A helical minibinder against a phosphohistidine phosphatase

An arginine on one of the target's helices stands out at this binding site, offering both a positive charge and a long stem to pack against. Beyond it lies a patch of leucine, valine and isoleucine side chains with polar borders. The target is the phosphohistidine phosphatase of Flavobacterium croceum, and the binder is a 63-residue protein with two helices joined by a loop. All structures and binding outcomes described here come from computation, and none has been measured.

Target sequence: MKQIILFRHAKSSWELGVSDKQRTVLEEGKLQTRKVALASKKHINADFYFISSTATRALQTAQIALNVWDIPVESLIIKDEYYTFNLHQLVENIKALPQNASTVVIFGHNEAFTDFVNKYGSEFIDNVPTSGFVQIDFKIQEWNSLQKGVTTKIIFLKEIS

Starting binder: VEESDDIEEELLALEKREKEQQAKFAAFVFKRMAETGADDEDAERFFAAMLKDAKRRRKRRRQ

Predicted starting complex, target first:
């Protein structure tokens, strides 16, 4: 059994002269992330793999979530190939995951996340929102054999209350 | 005795811990991005962004 948890980066600002990769999370986005991470904490285990895109907003989101989950920051794996908006690239990244990584949390980006949920999950969604948490379970032995799984958890801020 | 935590109080405590650890996190990321072959300018710009964010957070009133 393999599991993917998608955690979309928090709501972020645009500033003149700042590249997309260096956009930073808004204070509103930080609060939203704390709330989603707190609601998801009971589902998190320290032996999960935690991977972030190299985008500043994804890294900031990861810091907040790991802090809430009481996961050491040293557990975070940072990989530039996860800075992608494309489903095909995200799928190739997931297929290349280590065999001993049974549950993997990915801090990353739309539209890759929304497209992944719709193609590889069991529930259609219009959008994975900022700070959105989606878990999909896969009956596979190897990541290279990735195929359609079952969406088992959806935690979006508007559904916490 | 009330055993449940006040969610608002817990969020404030989490924010405080987050601020306290921000410099350590930034240093960790900078080192890891250098080790993984990420663009050196990206690592430096990330670090600068985190320091600027930490400076803004120190100006906010505390509970």
């Amino acid at each position: 059994m393999k599991q993917i948890i998608l955690f979309r980066h928090a709501k972020s600002s645009w500033e003149l002269g700042v590249s997309d990769k260096q956009r930073t999370v808004l204070e509103e986005g930080k609060l939203q992330t704390r709330k989603v991470a707190l609601a998801s904490k009971k589902h998190i285990n320290a032996d999960f793999y935690f991977i972030s895109s190299t985008a500043t907003r994804a890294l900031q989101t990861a810091q907040i979530a790991l802090n809430v989950w009481d996961i050491p920051v040293e557990s975070l794996i940072i990989k530039d190939e996860y800075y992608t908006f494309n489903l095909h690239q995200l799928v190739e990244n997931i297929k290349a995951l280590p065999q001993n990584a049974s549950t993997v949390v990915i801090f990353g980006h739309n539209e890759a996340f929304t497209d992944f949920v719709n193609k590889y999950g069991s529930e259609f969604i219009d959008n994975v929102p900022t700070s959105g948490f989606v878990q999909i379970d896969f009956k596979i032995q190897e990541w290279n054999s990735l195929q359609k799984g079952v969406t088992t958890k959806i935690i979006f801020l508007k559904e916490i209350s | 005795v009330e055993e449940s935590d006040d969610i608002e109080e817990e969020l404030l405590a989490l924010e405080k811990r987050e601020k306290e650890q921000q410099a350590k996190f930034a240093a960790f990321v900078f080192k890891r991005m250098a080790e993984t072959g990420a663009d050196d300018e990206d690592a430096e710009r990330f670090f600068a962004a985190m320091l600027k964010d930490a400076k803004r957070r120190r100006k906010r009133r505390r509970q």

The arginine is target Arg34, which forms salt bridges with Glu15 and Glu18 of the binder's first helix. Further along, that helix crosses the nonpolar patch, while the second helix lies against target Lys21, Gln22, Thr56 and Gln60. Each variant is made from, and compared with, the best design so far, called the parent.

1. Binder Glu10 to Ser and Glu18 to Tyr, both in the first helix, are together predicted to be highly deleterious. Serine gives up the packing of Glu10 on target Leu38. Tyrosine rests against target Lys30, Gln63 and Ile64, but cannot replace the salt bridge to Arg34, and the binder's hydrogen bonds to target Gln63 and Asn67 disappear. The loss of these polar links is a plausible cause, although the two changes cannot be separated.

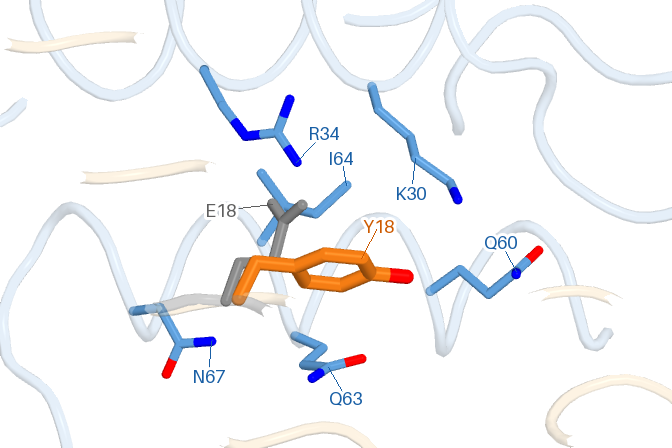
Glu18 to Tyr near target Lys30, Arg34, Gln63 and Ile64, with the old side chain in gray, the new one in orange and target residues in blue. Each close-up shows one of several predicted models, with close polar atoms joined by dashes; the text goes by what most predictions agree on, which may be fewer bonds.

2. With binder Glu10 to Asp and Leu11 to Thr, predicted affinity decreases sharply. The model no longer places the binder with confidence, so new contacts cannot be read. In the parent, Glu10 reaches target Leu38 and Leu11 lies against Arg34 and Lys35. Both replacements are shorter, and threonine is more polar than leucine, so this end of the helix may lose its support.

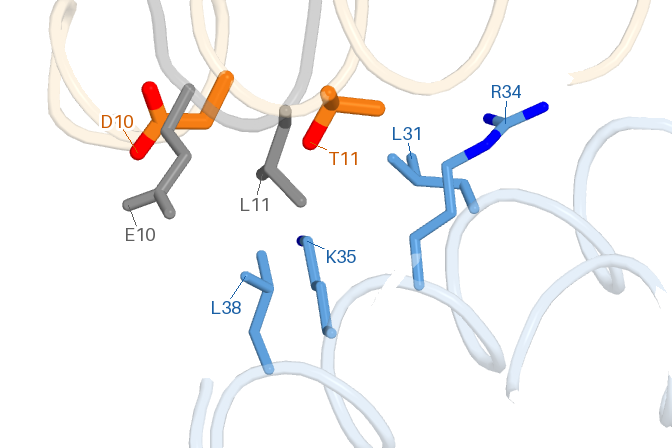
Leu11 to Thr and Glu10 to Asp, with target Leu31, Arg34, Lys35 and Leu38.

3. Changing binder Arg32 to Tyr, late in the first helix, is predicted to be harmful. The arginine only grazes target Glu74 and Ile78, whereas tyrosine packs against Ile78 and hydrogen-bonds to its backbone. Elsewhere, however, binder Phe46 loses its backbone hydrogen bond to target Gln22. The local gain may come at the cost of seating the second helix less well.

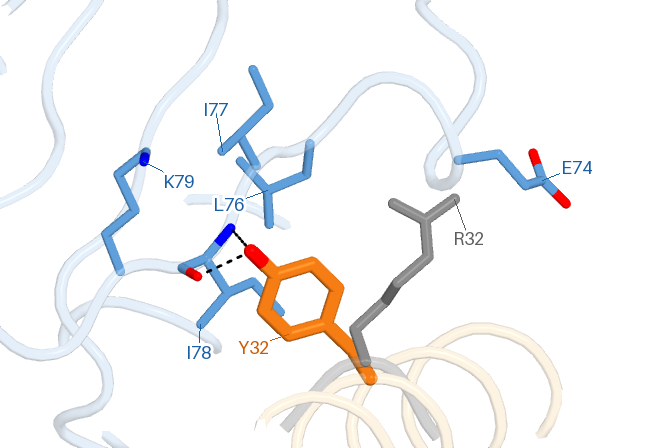
Arg32 to Tyr beside target Glu74, Leu76 and Ile78.

4. Binder Phe25 to Ile makes the modelled interface deteriorate severely, and no reliable binding arrangement emerges. In the parent, this ring projects from the first helix onto target Leu59, Gln63, Val73 and Leu76. Isoleucine is also hydrophobic, but it is smaller and branches near the backbone. The patch probably needs the reach and broad face of the ring as well as its nonpolar character.

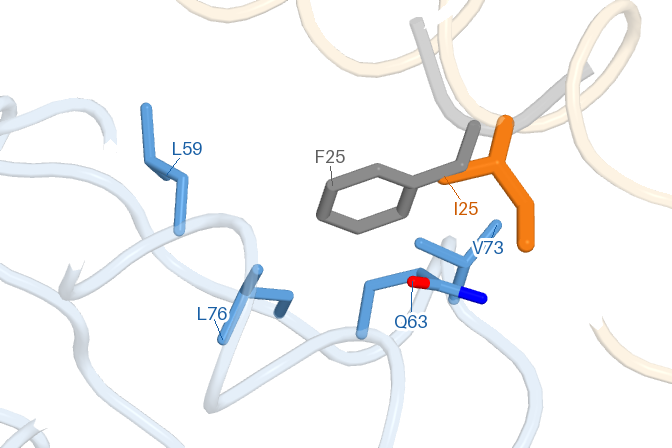
Phe25 to Ile among target Leu59, Gln63, Val73 and Leu76.

5. One turn along, binder Phe28 to Trp is predicted to be neutral. Either ring lies against target Val73 and Glu74, though the variant loses the salt bridge from binder Lys24 to Glu74. The position seems to have room for a larger aromatic group without profiting from it. The parent keeps phenylalanine.

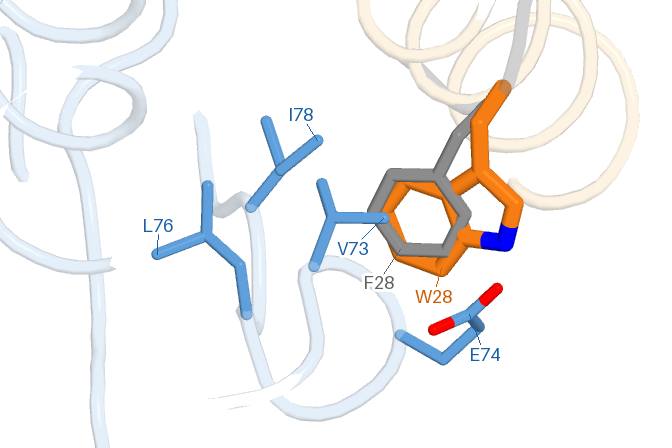
Phe28 to Trp next to target Val73 and Glu74.

6. Predicted affinity decreases steeply when binder Leu11 changes to Phe. The ring retains leucine's contacts with target Arg34 and Lys35 and adds Leu31 and Leu38, so the contacts alone do not explain the result. A rigid ring may fit poorly between the helices where a leucine fits comfortably.

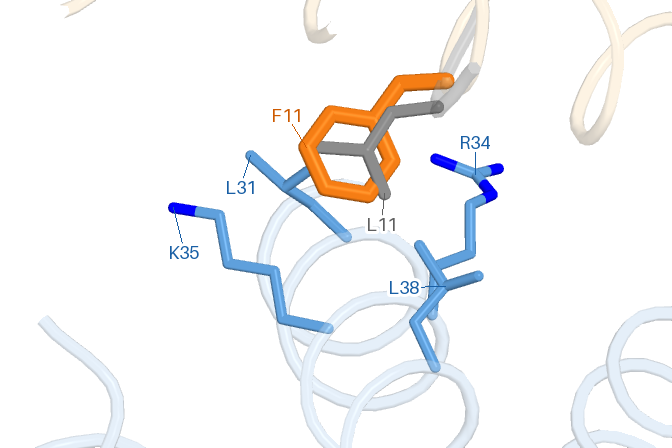
Leu11 to Phe facing target Leu31, Arg34, Lys35 and Leu38.

7. The combination of binder Glu18 to Tyr and Phe25 to Glu is far inferior by the score, and the binder's placement becomes uncertain. The first change removes a charged partner of target Arg34. The second puts a carboxylate where a ring covered target Leu59, Val73 and Leu76, a costly place to bury charge. Either could be responsible, although variant 4 already shows how sensitive position 25 is.

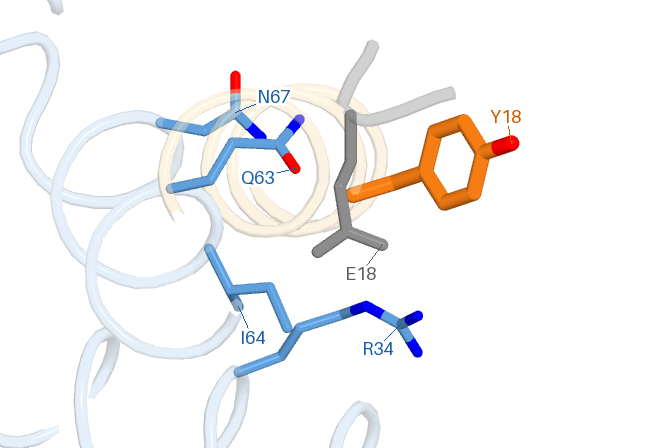
Glu18 to Tyr near target Arg34, Gln63, Ile64 and Asn67, with the variant laid onto the parent's pose.

8. Binder Gln21 to Ala and Thr36 to Glu, both in the first helix, are jointly predicted to be beneficial. The contacts offer little explanation: position 21 still only brushes target Gln63 and drops a faint contact with Asn67, while position 36 stays at the fringe of Ile78. Alanine and glutamate generally favor helices more than the residues they replace, so the gain may lie in the binder's own fold. Neither change can be credited alone, and both pass into the new parent.

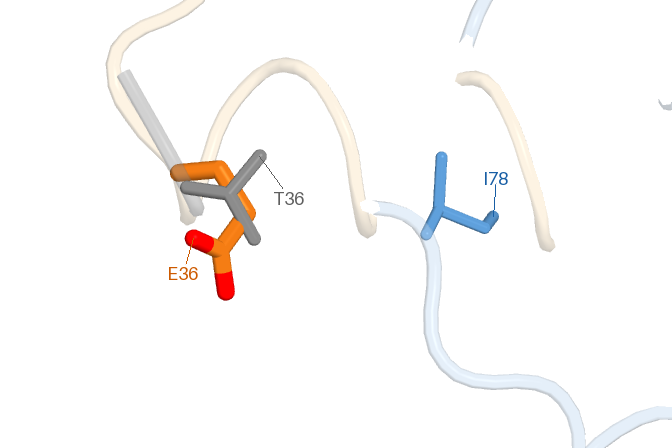
Thr36 to Glu near target Ile78.

9. When binder Ala38, in the connecting loop, changes to Ile, the modelled interface improves. Alanine has no lasting contact with the target, but the larger isoleucine reaches target Thr54. Binder Met33 also settles against Thr54, and binder Arg32 gains a hydrogen bond to the backbone of target Leu76. The added nonpolar bulk probably fills a gap and steadies this end of the binder. This variant becomes the parent.

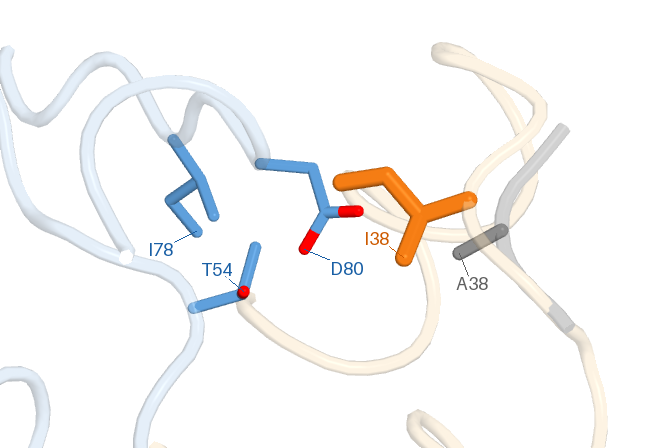
Ala38 to Ile, with target Thr54, Ile78 and Asp80.

10. Binder Gln22 to Met in the first helix, with Arg57 to Met in the second, is predicted to be deleterious. Position 22 remains marginal to target Gln63. Methionine at 57 removes a positive charge from the vicinity of target Lys30 and Arg34, but makes no stable contact of its own, and binder Phe28 gains packing on target Leu76. These shifts do not account for the loss; exposed nonpolar side chains may simply suit these positions poorly.

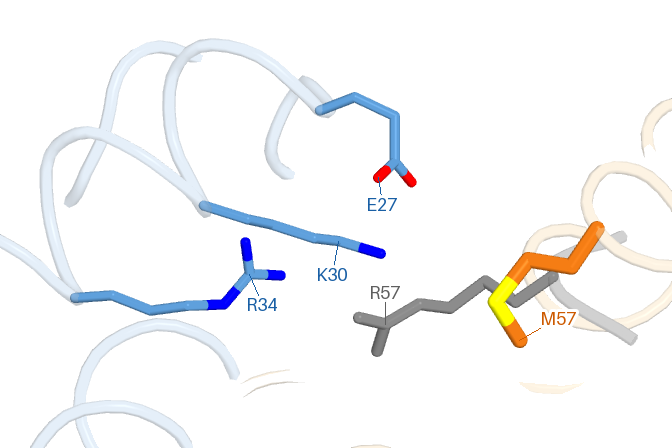
Arg57 to Met near target Glu27, Lys30 and Arg34.

11. Predicted affinity decreases with binder Phe28 to Tyr and Phe46 to Gln. Tyrosine extends its packing to target Leu76 and Ile78 and hydrogen-bonds to the backbones of Glu74 and Leu76. In the second helix, glutamine bonds to the backbone of target Thr54 but abandons the ring's packing on Thr56 and Leu59. Binder Asp42 also loses its salt bridge to target Lys21, and binder Arg32 its bond to Leu76. The new polar contacts apparently fail to cover these losses.

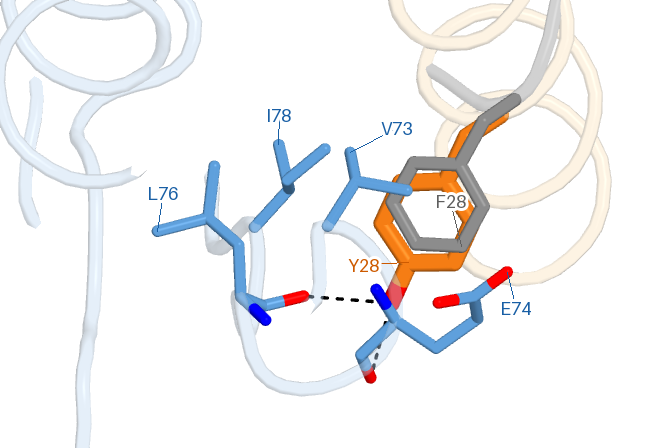
Phe28 to Tyr beside target Val73, Glu74, Leu76 and Ile78.

12. On its own, binder Phe46 to Gln is also predicted to be harmful. The amide forms hydrogen bonds with target Gln22, Thr56 and the Thr54 backbone, yet no longer covers Leu59, and binder Ile38 and Asp42 lose their packing on the target. This change is therefore enough to lower predicted affinity without Tyr28. A likely reason is that the hydrogen bonds merely replace those made with water, whereas the ring buries nonpolar surface.

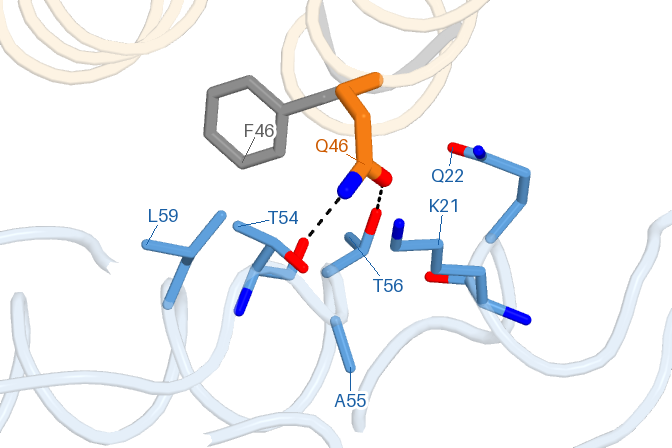
Phe46 to Gln among target Gln22, Thr54, Thr56 and Leu59.

13. Pairing binder Phe46 to Gln with Ala49 to Arg gives a variant that is inferior by the score. Alanine, a turn beyond position 46, scarcely meets target Thr24 and Thr56. Arginine reaches out to form a salt bridge with target Glu15, pack on Val18 and Thr24, and bond to the Gln22 backbone. Even so, the ring's packing is gone, as are the contacts of binder Asp42 with target Lys21 and binder Met50 with target Gln60.

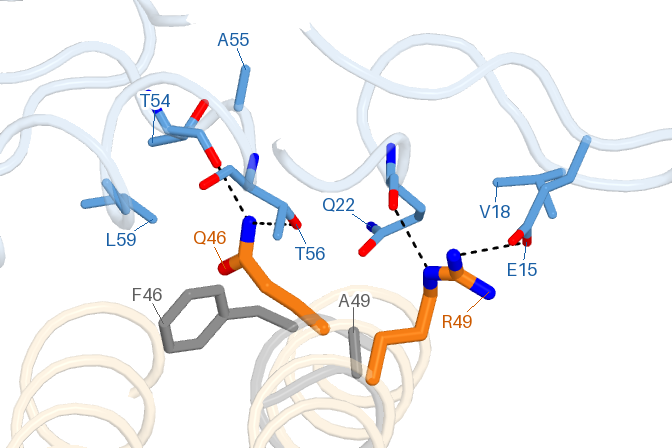
Phe46 to Gln and Ala49 to Arg, with target Glu15, Val18, Gln22, Thr56 and Leu59.

14. Binder Leu12 to Thr together with Ala49 to Arg is predicted to be harmless, though no better than the parent. Position 12, in the first helix, has no persistent target contact with either side chain. Arg49 again engages target Glu15, Val18, Gln22 and Thr24, this time with Phe46 in place. Its contacts may be worth little, or the threonine may offset them. Neither change is retained.

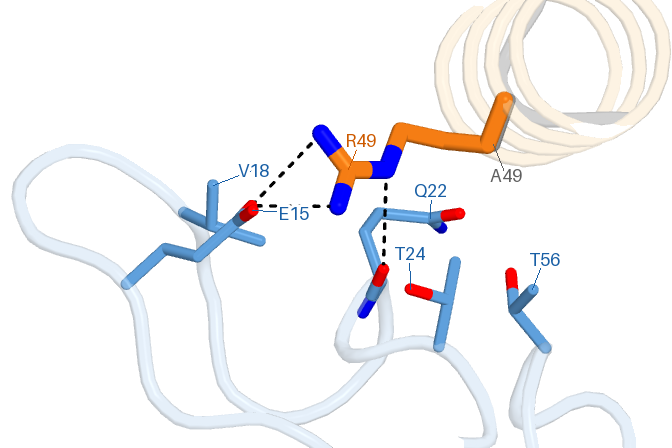
Ala49 to Arg beside target Glu15, Val18, Gln22 and Thr24.

15. Lengthening binder Asp42 to Glu, early in the second helix, leaves predicted affinity essentially unchanged. Both acids form a salt bridge with target Lys21 and sit near the like charge of target Asp80. Binder Glu36 and Ile38 gain packing on target Lys79 and Asp80, respectively, while binder Met33 leaves target Thr54. Either acid seems to serve, and aspartate stays.

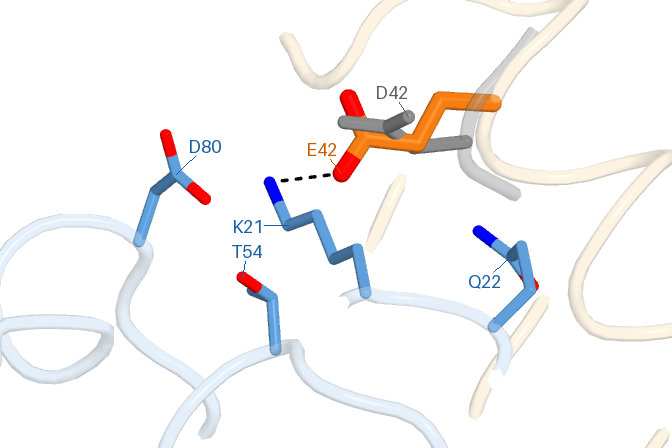
Asp42 to Glu near target Lys21 and Asp80.

16. The modelled interface deteriorates when binder Phe46 to Gln is combined with Arg57 to Met. Glutamine touches target Thr56 and hydrogen-bonds to it and to Thr54, but again leaves Leu59, while binder Arg32, Ile38 and Asp42 all lose contacts. Met57 finds no partner. Removing its predecessor's charge from beside target Lys30 and Arg34 does not make up for the missing ring.

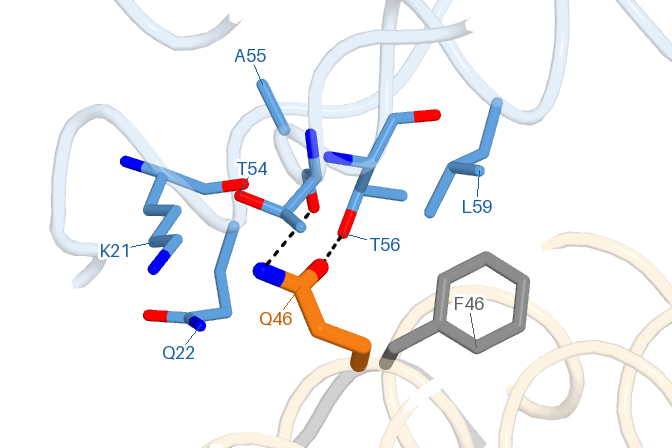
Phe46 to Gln, with target Lys21, Gln22, Thr54, Thr56 and Leu59.

17. Binder Ala49 to Arg alone is predicted to be neutral. The salt bridge to target Glu15, the packing on Val18 and Thr24, and the bond to the Gln22 backbone all recur, and binder Arg56 now touches target Glu27. At this edge of the site, the cost of immobilizing and partly desolvating a flexible, charged side chain may cancel what it gains. Alanine remains.

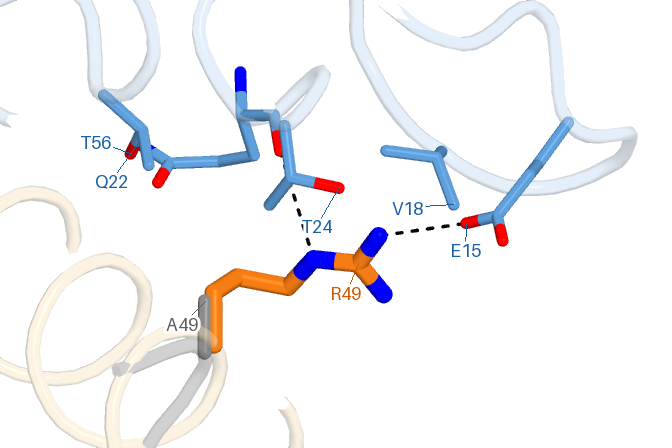
Ala49 to Arg near target Glu15, Val18, Gln22, Thr24 and Thr56.

The best design overall is variant 9, which carries Gln21 to Ala, Thr36 to Glu and Ala38 to Ile. It is superior to the starting binder by the score, and its interface is predicted with confidence.

Final binder: VEESDDIEEELLALEKREKEAQAKFAAFVFKRMAEEGIDDEDAERFFAAMLKDAKRRRKRRRQ

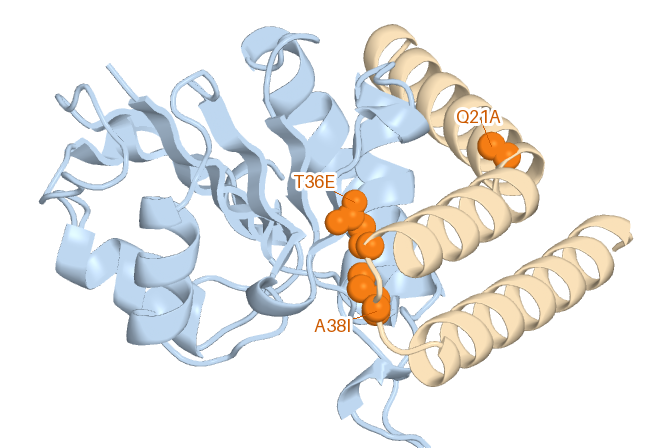
The final complex, with the target in pale blue, the binder in pale orange and side chains that differ from the start as orange spheres.

The predictions favor a binder that covers the patch around target Leu59 with phenylalanines at positions 25 and 46, flanked by an aromatic ring at 28, either phenylalanine or tryptophan. They also favor a branched hydrophobic residue at binder position 38 to reach target Thr54, and the pair Ala21 and Glu36, perhaps for helix stability. Near target Arg34, leucine is preferred at binder position 11. Glutamates at binder positions 10 and 18 appear worth keeping, although neither was changed alone, and either acid at 42 can pair with target Lys21.

The predictions argue against a smaller or polar side chain at binder position 25, glutamine at 46, phenylalanine at 11 and tyrosine at 32. They give no reason to add an arginine at 49 or remove the one at 57. Extra contacts do not by themselves raise predicted affinity, so the favored designs keep the central rings intact and add nonpolar packing at the loop.